Interviewer: What chemical problem does this site pose for an antibody?

Designer: The target is a 2OG-Fe dioxygenase family protein from Streptomyces. The site mixes acidic and basic side chains, exposed backbone, and nonpolar patches of valine, leucine and proline. A binder has to satisfy the polar groups while covering the greasy ones.

Interviewer: Here is the target: MPLPEPGFVLVDLPPVPAALLDSYGDLPSADGSGHRGPFRVSMSWTADDDWFFEVDGARATAGRRAAAARPFASGLTTLLRRLLGGPWLDVSADWHIDTHQLRTVVAPGAPVRVSLPRLDGCELLLFAVVRQEGVAGGGPRLVRTGEPEPCREVEPPPVRALLADCRAVTQGLCELRATGPLPGVQDLLVGLVSRHSAGAASAAA

And here is the starting antibody Fv: VH: QVQLLESGAVLARPGTSVKISCKASGFILRNYIMHWVKQRPGQGLEWIGGNFQPIDYKMYDPKFQGRVTITADTSTSTVFMELSSLRSEDTAVYYCARIGINSTTYWGQGTLVTVSS VL: DIQMTQSPSSLSASVGDRVTITCKASQDIKNYVSWYQQKPEKAPKSLIYYADKLSDGVPSRFSGSGSGTDYTLTISSLQPEDFATYYCLQLKELPLTFGGGTKVEIK

Co-folded model of the target and the binder:
């Protein structure tokens, strides 16, 4: 189903599984900020009128997909089911979700701009602030008629996720800043949703 | 479940130092700023300082600057506060806290420090 | 330093009363305020964060409001377990500063 005007919806963000939340503390990091992913998840409609989610090695991940810790993978698919299991995707197609973890640490007085992963070929962006403390800004920028739209700010605390048409947002996010004298932290889960190639998907086990 | 468990009560003489600990469980210490708060008998709450371990970002109220050191050991999930050159007005309960700007705050049970000659 | 002037310093109320406690900041703190409850000989407990967000496990009779320099904690119908001292804390600037406290006593 196409997203309504203006090309995005806000959905409730359910409680984030602890294994997923805790894993941001272990991201590869040079200065407290870090990125991990993509973790590829397959999503296909079943005869039981429900979505099947699988952390799956498409060929790019096949030799390494078992390396994901089981509590993390279970936490990720649990969250994605809650966020994407609604009426947002065409049930007649199979989908890939390339998921990314992004942690941004913002020093007081030193705001930053975060870039999303490349949006080429994705149909739907999932943007979820799974945790933040002491920050403001940092939301997706909407694109209209060649002009930057006002930045979409995530409500403190994070209680909603954004689902957006990938053509309606820019790769660069709004400026993220610390709200006072304390270092700020934002933990994002970003999902890039695209169709499978015809005949590529199969249910695991 | 978030829990902060502080070390036991301390009796100290003036001019000495005390180091108290706060063991965290139910969350990853590297994800949060950890704070210390003082409360004198019958008095209100007073912020001492805090530390964000991943970038070793230390913050202190100027009233305590030079006498207080806040550190963390992520391998044991423990935060420490050391207060030196103790005096009678340092007699208080000391709380560790995970203070939330955009989230619920969690508190340790408090450590009574008594300074007497 | 941002001063947090909390009022009243104490009050007496009956079960079922609506209780209002205020904190006035010496400058705009942009909703970076939290509220805590403390019973004698106990650690503080989180009630409200970011001016009006209810902390986990806190009954809905507690609410926060305000903006700019003026913030309010409201207990809509006081219960026997609500007799305690209440503190606000500003998180806008260092040093972080608490209000002086409001002791709520049974009438």
């Amino acid at each position: 189903m196409p997203l309504p005007e203006p090309g995005f919806v806000l959905v409730d963000l359910p409680p984030v599984p602890a294994a997923l939340l805790d894993s941001y503390g272990d991201l590869p990091s040079a200065d407290g900020s870090g990125h991990r992913g993509p973790f590829r998840v397959s999503m296909s409609w079943t005869a039981d009128d429900d979505w099947f989610f699988e952390v799956d090695g498409a060929r790019a991940t096949a030799g390494r997909r078992a390396a994901a810790a089981r509590p993390f993978a279970s936490g990720l698919t649990t969250l994605l089911r809650r966020l994407l299991g609604g009426p947002w995707l065409d049930v007649s197609a199979d989908w890939h979700i390339d998921t990314h973890q992004l942690r941004t640490v913002v020093a007081p007085g030193a705001p930053v701009r975060v870039s999303l992963p490349r949006l080429d070929g994705c149909e739907l962006l999932l943007f979820a602030v799974v945790r933040q403390e002491g920050v403001a800004g940092g939301g997706p920028r909407l694109v209209r008629t060649g002009e930057p739209e006002p930045c979409r700010e995530v409500e403190p605390p994070p209680v909603r996720a954004l689902l957006a048409d990938c053509r309606a947002v820019t790769q660069g996010l709004c400026e993220l800043r610390a709200t006072g004298p304390l270092p700020g932290v934002q933990d994002l889960l970003v999902g890039l949703v695209s169709r499978h190639s015809a005949g590529a998907a199969s249910a695991a086990a | 479940q978030v829990q902060l468990l502080e070390s036991g009560a301390v009796l100290a003489r003036p001019g000495t130092s005390v180091k108290i600990s706060c063991k965290a469980s139910g969350f990853i210490l590297r994800n949060y700023i950890m704070h210390w708060v003082k409360q004198r008998p019958g008095q209100g709450l007073e912020w001492i300082g805090g530390n964000f371990q991943p970038i070793d970002y230390k913050m202190y109220d100027p009233k305590f600057q030079g006498r207080v050191t806040i550190t963390a050991d992520t391998s044991t999930s423990t935060v420490f506060m050391e207060l030196s050159s103790l005096r009678s007005e340092d007699t208080a309960v000391y709380y560790c806290a995970r203070i939330g700007i955009n989230s619920t705050t969690y508190w340790g049970q408090g450590t009574l420090v008594t300074v007497s000659s | 330093d941002i001063q947090m002037t909390q009022s009243p310093s104490s009050l007496s109320a009956s079960v079922g009363d609506r209780v209002t406690i205020t904190c006035k900041a010496s400058q705009d703190i942009k909703n970076y305020v939290s509220w805590y409850q403390q019973k004698p000989e106990k650690a503080p407990k989180s009630l409200i964060y970011y001016a009006d967000k209810l902390s986990d496990g806190v009954p809905s009779r507690f609410s926060g409001s305000g903006s700019g320099t003026d913030y309010t904690l409201t207990i809509s119908s006081l219960q026997p377990e609500d007799f305690a001292t209440y503190y606000c804390l500003q998180l806008k600037e260092l040093p972080l500063t608490f209000g002086g406290g409001t002791k709520v006593e049974i009438k």

How should we read what follows?

Designer: All structures and binding outcomes here are computed from modelled interfaces, not measured. Numbering runs sequentially along each chain. Antibody residues carry VH or VL, and the rest belong to the target. Each mutant is compared with the template, the best design so far.

Interviewer: VH N31, in CDR-H1, hydrogen-bonds to R103 and the G25 backbone, and through its own backbone to R131. VL Y32, in CDR-L1, rests against T179. Up, down, or flat: predicted binding after VH N31->Y/VL Y32->W?

Designer: Down, sharply, and the model cannot place the antibody reliably. Both side chains grow, and tyrosine may not fit the polar niche the asparagine occupies, but either substitution could be responsible.

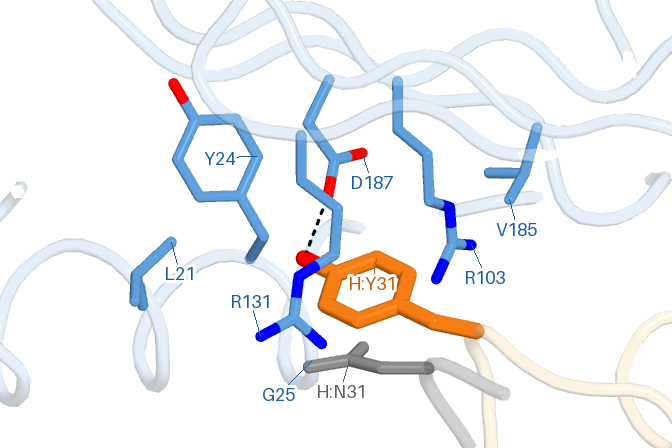
VH N31->Y near target G25, R103 and R131, with the old side chain gray, the new one orange and target residues blue. Only one of the repeated predictions is pictured each time, with dashes for its possible hydrogen bonds; some don't hold up in repeat predictions, and the text doesn't count them.

Interviewer: In CDR-H3, VH I101 and VH S103 both hydrogen-bond to E133 through their backbones, and the serine adds its hydroxyl. So if I introduce VH I101->F/VH S103->T, does predicted binding go down?

Designer: Yes, it drops steeply, with no dependable binding geometry. An added ring and methyl group may crowd a loop that lies close against the target strand, though their effects can't be separated.

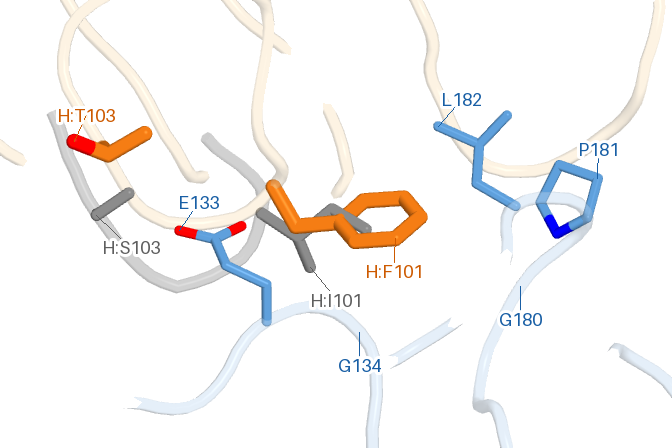
VH I101->F/VH S103->T beside target E133, G134 and L182.

Interviewer: Take VH I101 alone, with its backbone bond to E133. Can you tell me whether VH I101->S improves or worsens predicted binding?

Designer: Neither; it looks neutral. The serine keeps the backbone bond and offers E133 its hydroxyl, while VH I55 meets D31. But VH S103 loses its bonds to E133, and VH N102 its bond to G134. The gains and losses seem to cancel, so the template stays.

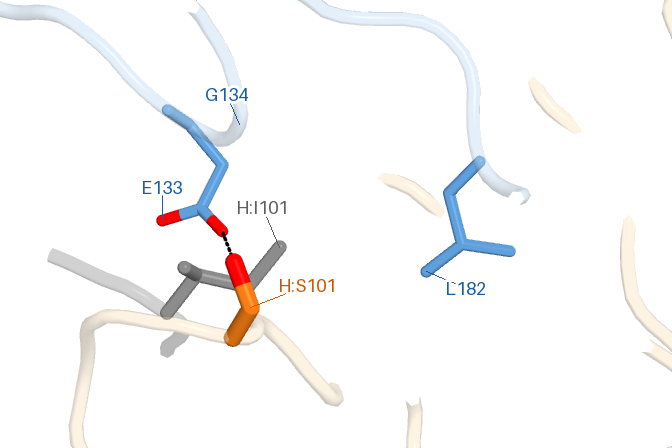
VH I101->S with target E133, G134 and L182.

Interviewer: VH S103 holds E133 by both backbone and side chain. Does VH S103->G improve modelled complementarity at the interface?

Designer: No, predicted binding is essentially unchanged. Glycine makes no lasting contact and VL Y50 leaves P156, while VH I101 settles against E133. The serine's bonds appear dispensable, perhaps because its neighbours still hold that residue.

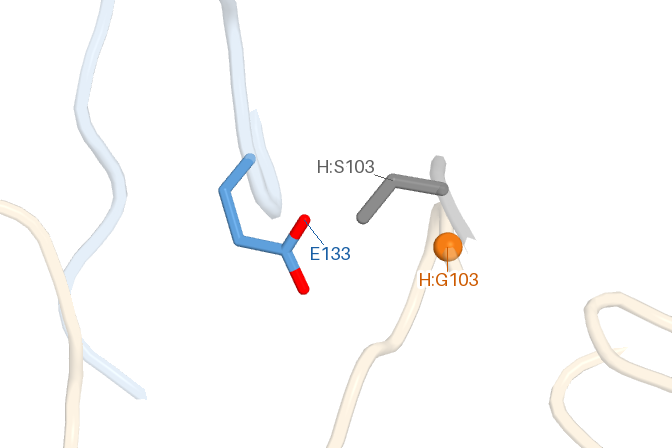
VH S103->G next to target E133.

Interviewer: VH I28, in CDR-H1, leans on D22 in a target helix. Would VH I28->D be a gain or a loss for predicted binding?

Designer: Neither one. The aspartate sits near D26, a like charge, but VH R30 gains a salt bridge to D26 and contact with G25, which may offset the repulsion. VH N31 also trades its backbone bond to R131 for a side-chain bond. We keep the isoleucine.

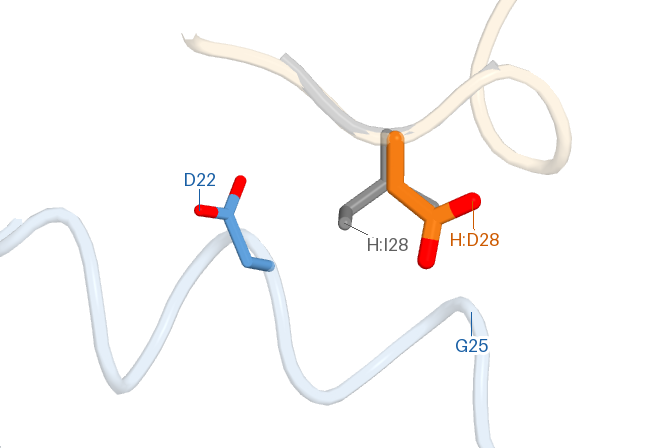
VH I28->D near target D22 and G25.

Interviewer: VH G100, in CDR-H3, only grazes E133. Up, down, or flat in the prediction after VH G100->H?

Designer: Far down, and no convincing complex emerges. Glycine takes little room and permits backbone angles that other residues resist. A histidine could crowd or reshape the stretch that binds E133.

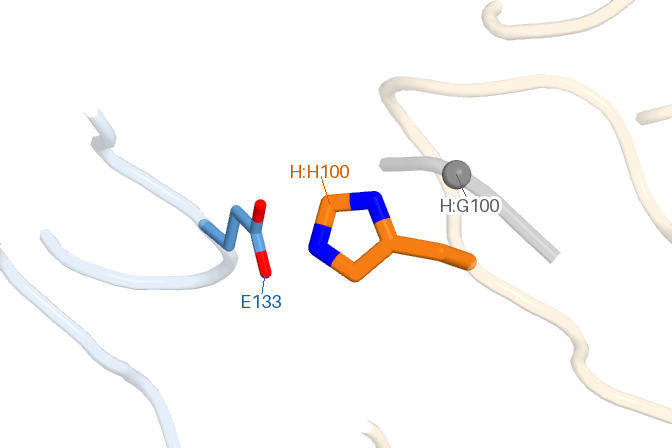
VH G100->H beside target E133.

Interviewer: VH Y32, in CDR-H1, lies against R131. So if I introduce VH Y32->D, does predicted binding go down?

Designer: Yes, it drops heavily, and the antibody's placement becomes uncertain. Aspartate could pair with arginine in principle, but it is short and lacks the flat face an aromatic ring offers. That broad contact probably matters more here than opposite charge.

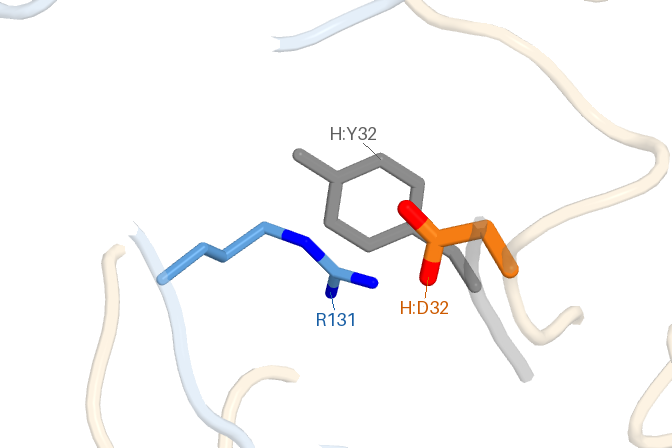
VH Y32->D laid onto the template's pose, with target R131.

Interviewer: VH P54, in CDR-H2, has no consistent contact with the target. Can you tell me whether VH P54->E improves or worsens predicted binding?

Designer: It improves it, and this mutant becomes the template. The glutamate forms salt bridges with R36 and R103 and rests against G34 and R36. VH Y57 loses P108, VH M59 loses P183, and VH R30 now sits near the like-charged R36. Placing a long acidic side chain between arginines likely outweighs those costs.

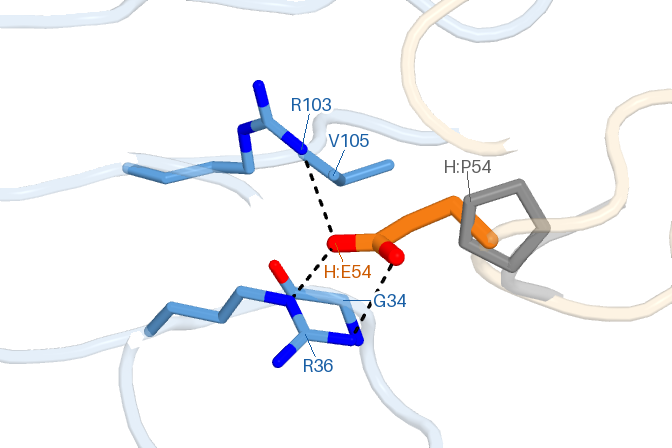
VH P54->E among target G34, R36, R103 and V105.

Interviewer: So VH R30 is close to R36, and VL Y32 still rests on T179. Does VH R30->K/VL Y32->H improve modelled complementarity?

Designer: Yes, predicted binding improves, and both substitutions enter the template. The histidine keeps the packing and hydrogen-bonds to the side chain and backbone of T179. VL K92 also reaches that backbone, while VH F52 slips off V105. The lysine still faces the positive charge of R36, so the bonds to T179 are the more visible explanation, but neither substitution is seen alone.

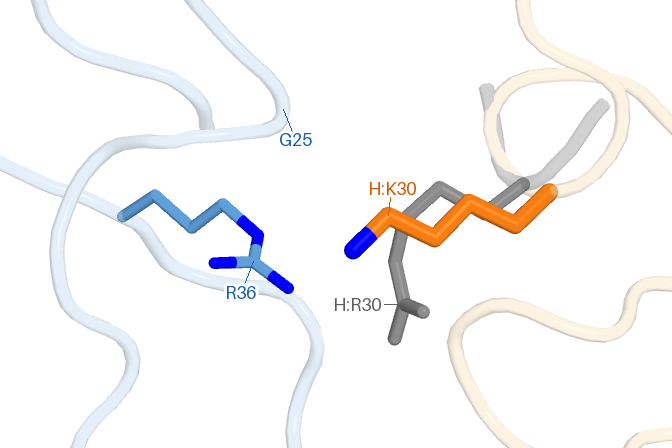
VH R30->K near target G25 and R36.

Interviewer: VL H32 now both touches T179 and hydrogen-bonds to it. Would VL H32->N be a predicted gain or loss?

Designer: Neither one. Asparagine keeps a bond to the T179 side chain, although the packing goes, as do the bonds from this position and VL K92 to the T179 backbone. A polar group that reaches the threonine seems sufficient. Histidine stays.

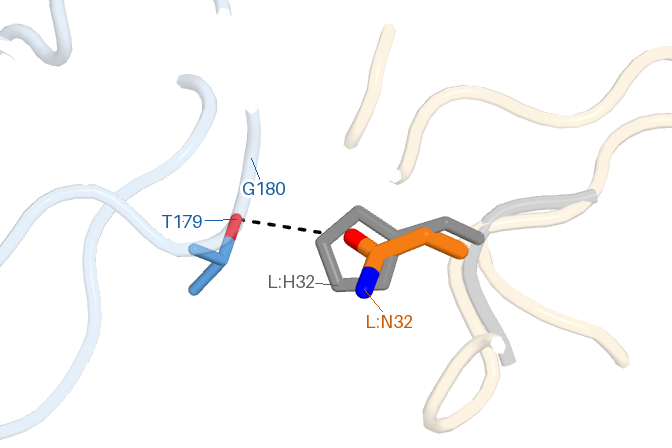
VL H32->N with target T179 and G180.

Interviewer: VL K30, in CDR-L1, makes no regular contact with the target. Up, down, or flat: expected binding after VL K30->D?

Designer: Flat. The aspartate finds no partner either, which probably explains why reversing the charge matters so little. VH F52 regains V105, but the template is unchanged.

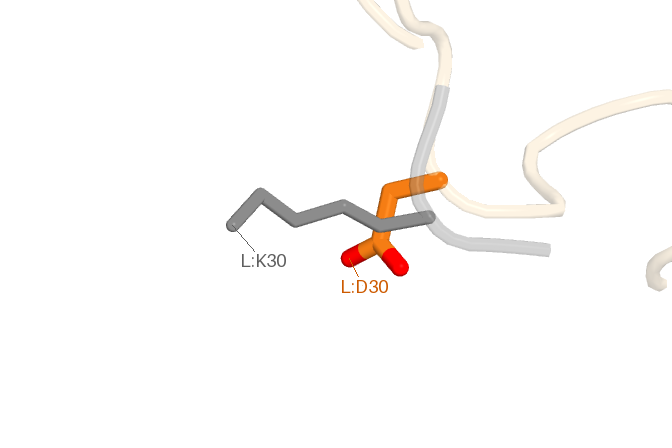
VL K30->D, with no target residue close enough to be drawn.

Interviewer: Back to VH S103 and its hydrogen bonds to E133. If I introduce VH S103->K, does predicted binding go down?

Designer: Yes, it drops a long way, and the model finds no trustworthy arrangement. Lysine might seem a natural partner for glutamate, but R131 is also nearby. Since glycine is tolerated, losing the hydroxyl is an unlikely cause. The added length or charge is more plausible.

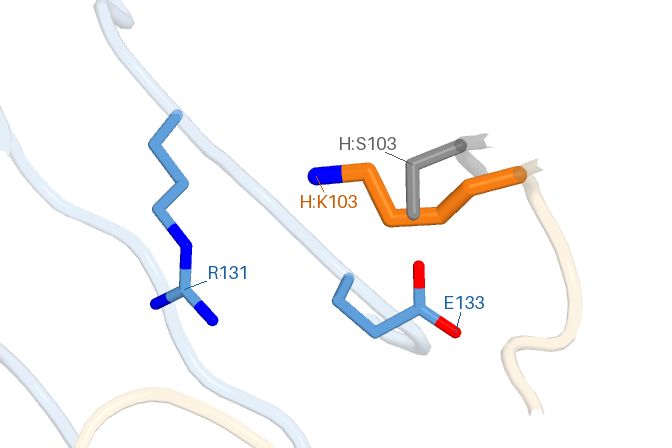
VH S103->K near target R131 and E133.

Interviewer: Return to VL H32, bonded to and resting on T179. Can you tell me whether VL H32->T improves or worsens predicted binding?

Designer: It worsens it greatly. The threonine loses touch with the target and VL K92 lets go of T179, while VH N102 picks up Q132. The VL K92 bond also disappears with asparagine, so the likelier cause is reach. Tyrosine, histidine and asparagine all get to T179, whereas the short, branched threonine apparently cannot.

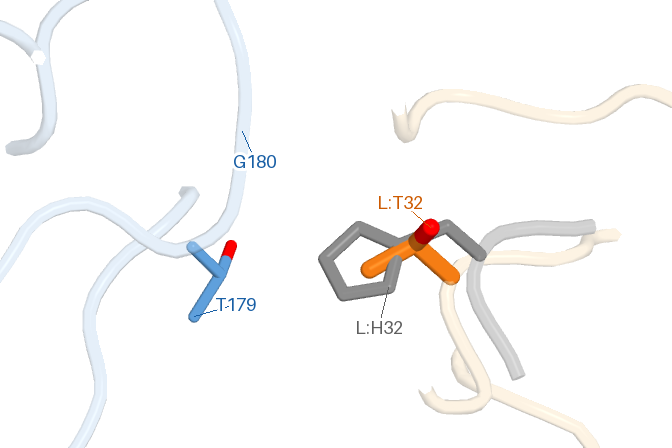
VL H32->T with target T179 and G180.

Interviewer: In the present template, VH N31 hydrogen-bonds to R103 and, by its backbone, to R131. Does VH N31->S improve modelled complementarity?

Designer: Yes, predicted binding improves, and the substitution is kept. Serine preserves those bonds, and VH F52 returns to V105. That contact also returns in the neutral VL K30->D mutant, so the contacts don't fully explain the gain. The smaller side chain may simply fit more easily.

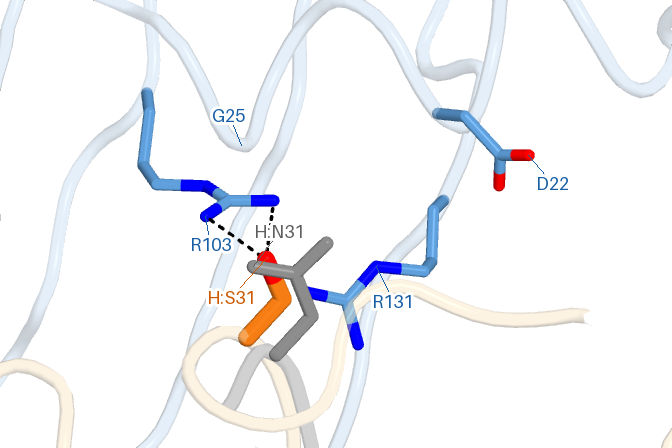
VH N31->S among target D22, G25, R103 and R131.

Interviewer: Which design comes out best overall?

Designer: That one, carrying VH R30->K/VH N31->S/VH P54->E/VL Y32->H. It is predicted to bind far better than the start, and its interface is modelled with confidence. Its sequence is: VH: QVQLLESGAVLARPGTSVKISCKASGFILKSYIMHWVKQRPGQGLEWIGGNFQEIDYKMYDPKFQGRVTITADTSTSTVFMELSSLRSEDTAVYYCARIGINSTTYWGQGTLVTVSS VL: DIQMTQSPSSLSASVGDRVTITCKASQDIKNHVSWYQQKPEKAPKSLIYYADKLSDGVPSRFSGSGSGTDYTLTISSLQPEDFATYYCLQLKELPLTFGGGTKVEIK

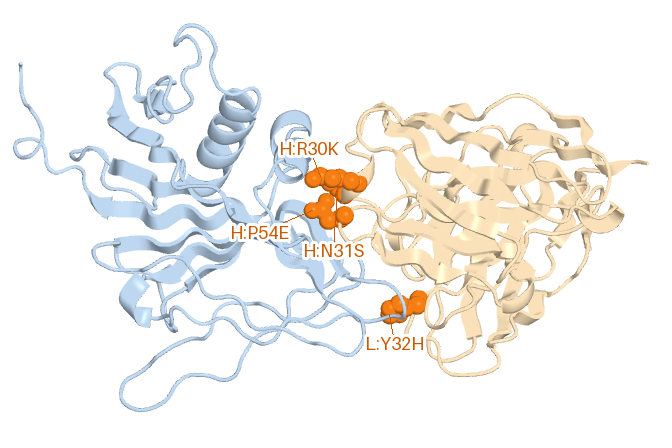
The whole final complex, with the target pale blue, the binder pale orange and the side chains that differ from the start as orange spheres.

Interviewer: What does this target want from a binder?

Designer: The predictions favor an acidic side chain at VH 54 to pair with R103, a small polar one at VH 31 bonding to the same arginine, and the aromatic ring of VH Y32 against R131. VL 32 does best with a hydrogen-bonding side chain long enough to reach T179, such as histidine or asparagine. VH 101 to 103 hold E133 largely through backbone, with glycine at VH 100 and a small residue at VH 103.

The nonpolar patch of V105, L182, P183 and V185 is covered by VH I33, VH F52, VH I55, VH Y57 and VH M59, with VL L94 on P181, though none of those antibody positions is varied here. VH 28 and VL 30 tolerate aspartate without benefit.

The predictions argue against added bulk in CDR-H3 near E133, aspartate at VH 32 and threonine at VL 32. Large aromatics at VH 31 and VL 32 are disfavored at least in combination. An opposite charge nearby is not reason enough for a substitution, because the side chain also needs the room and reach to meet it.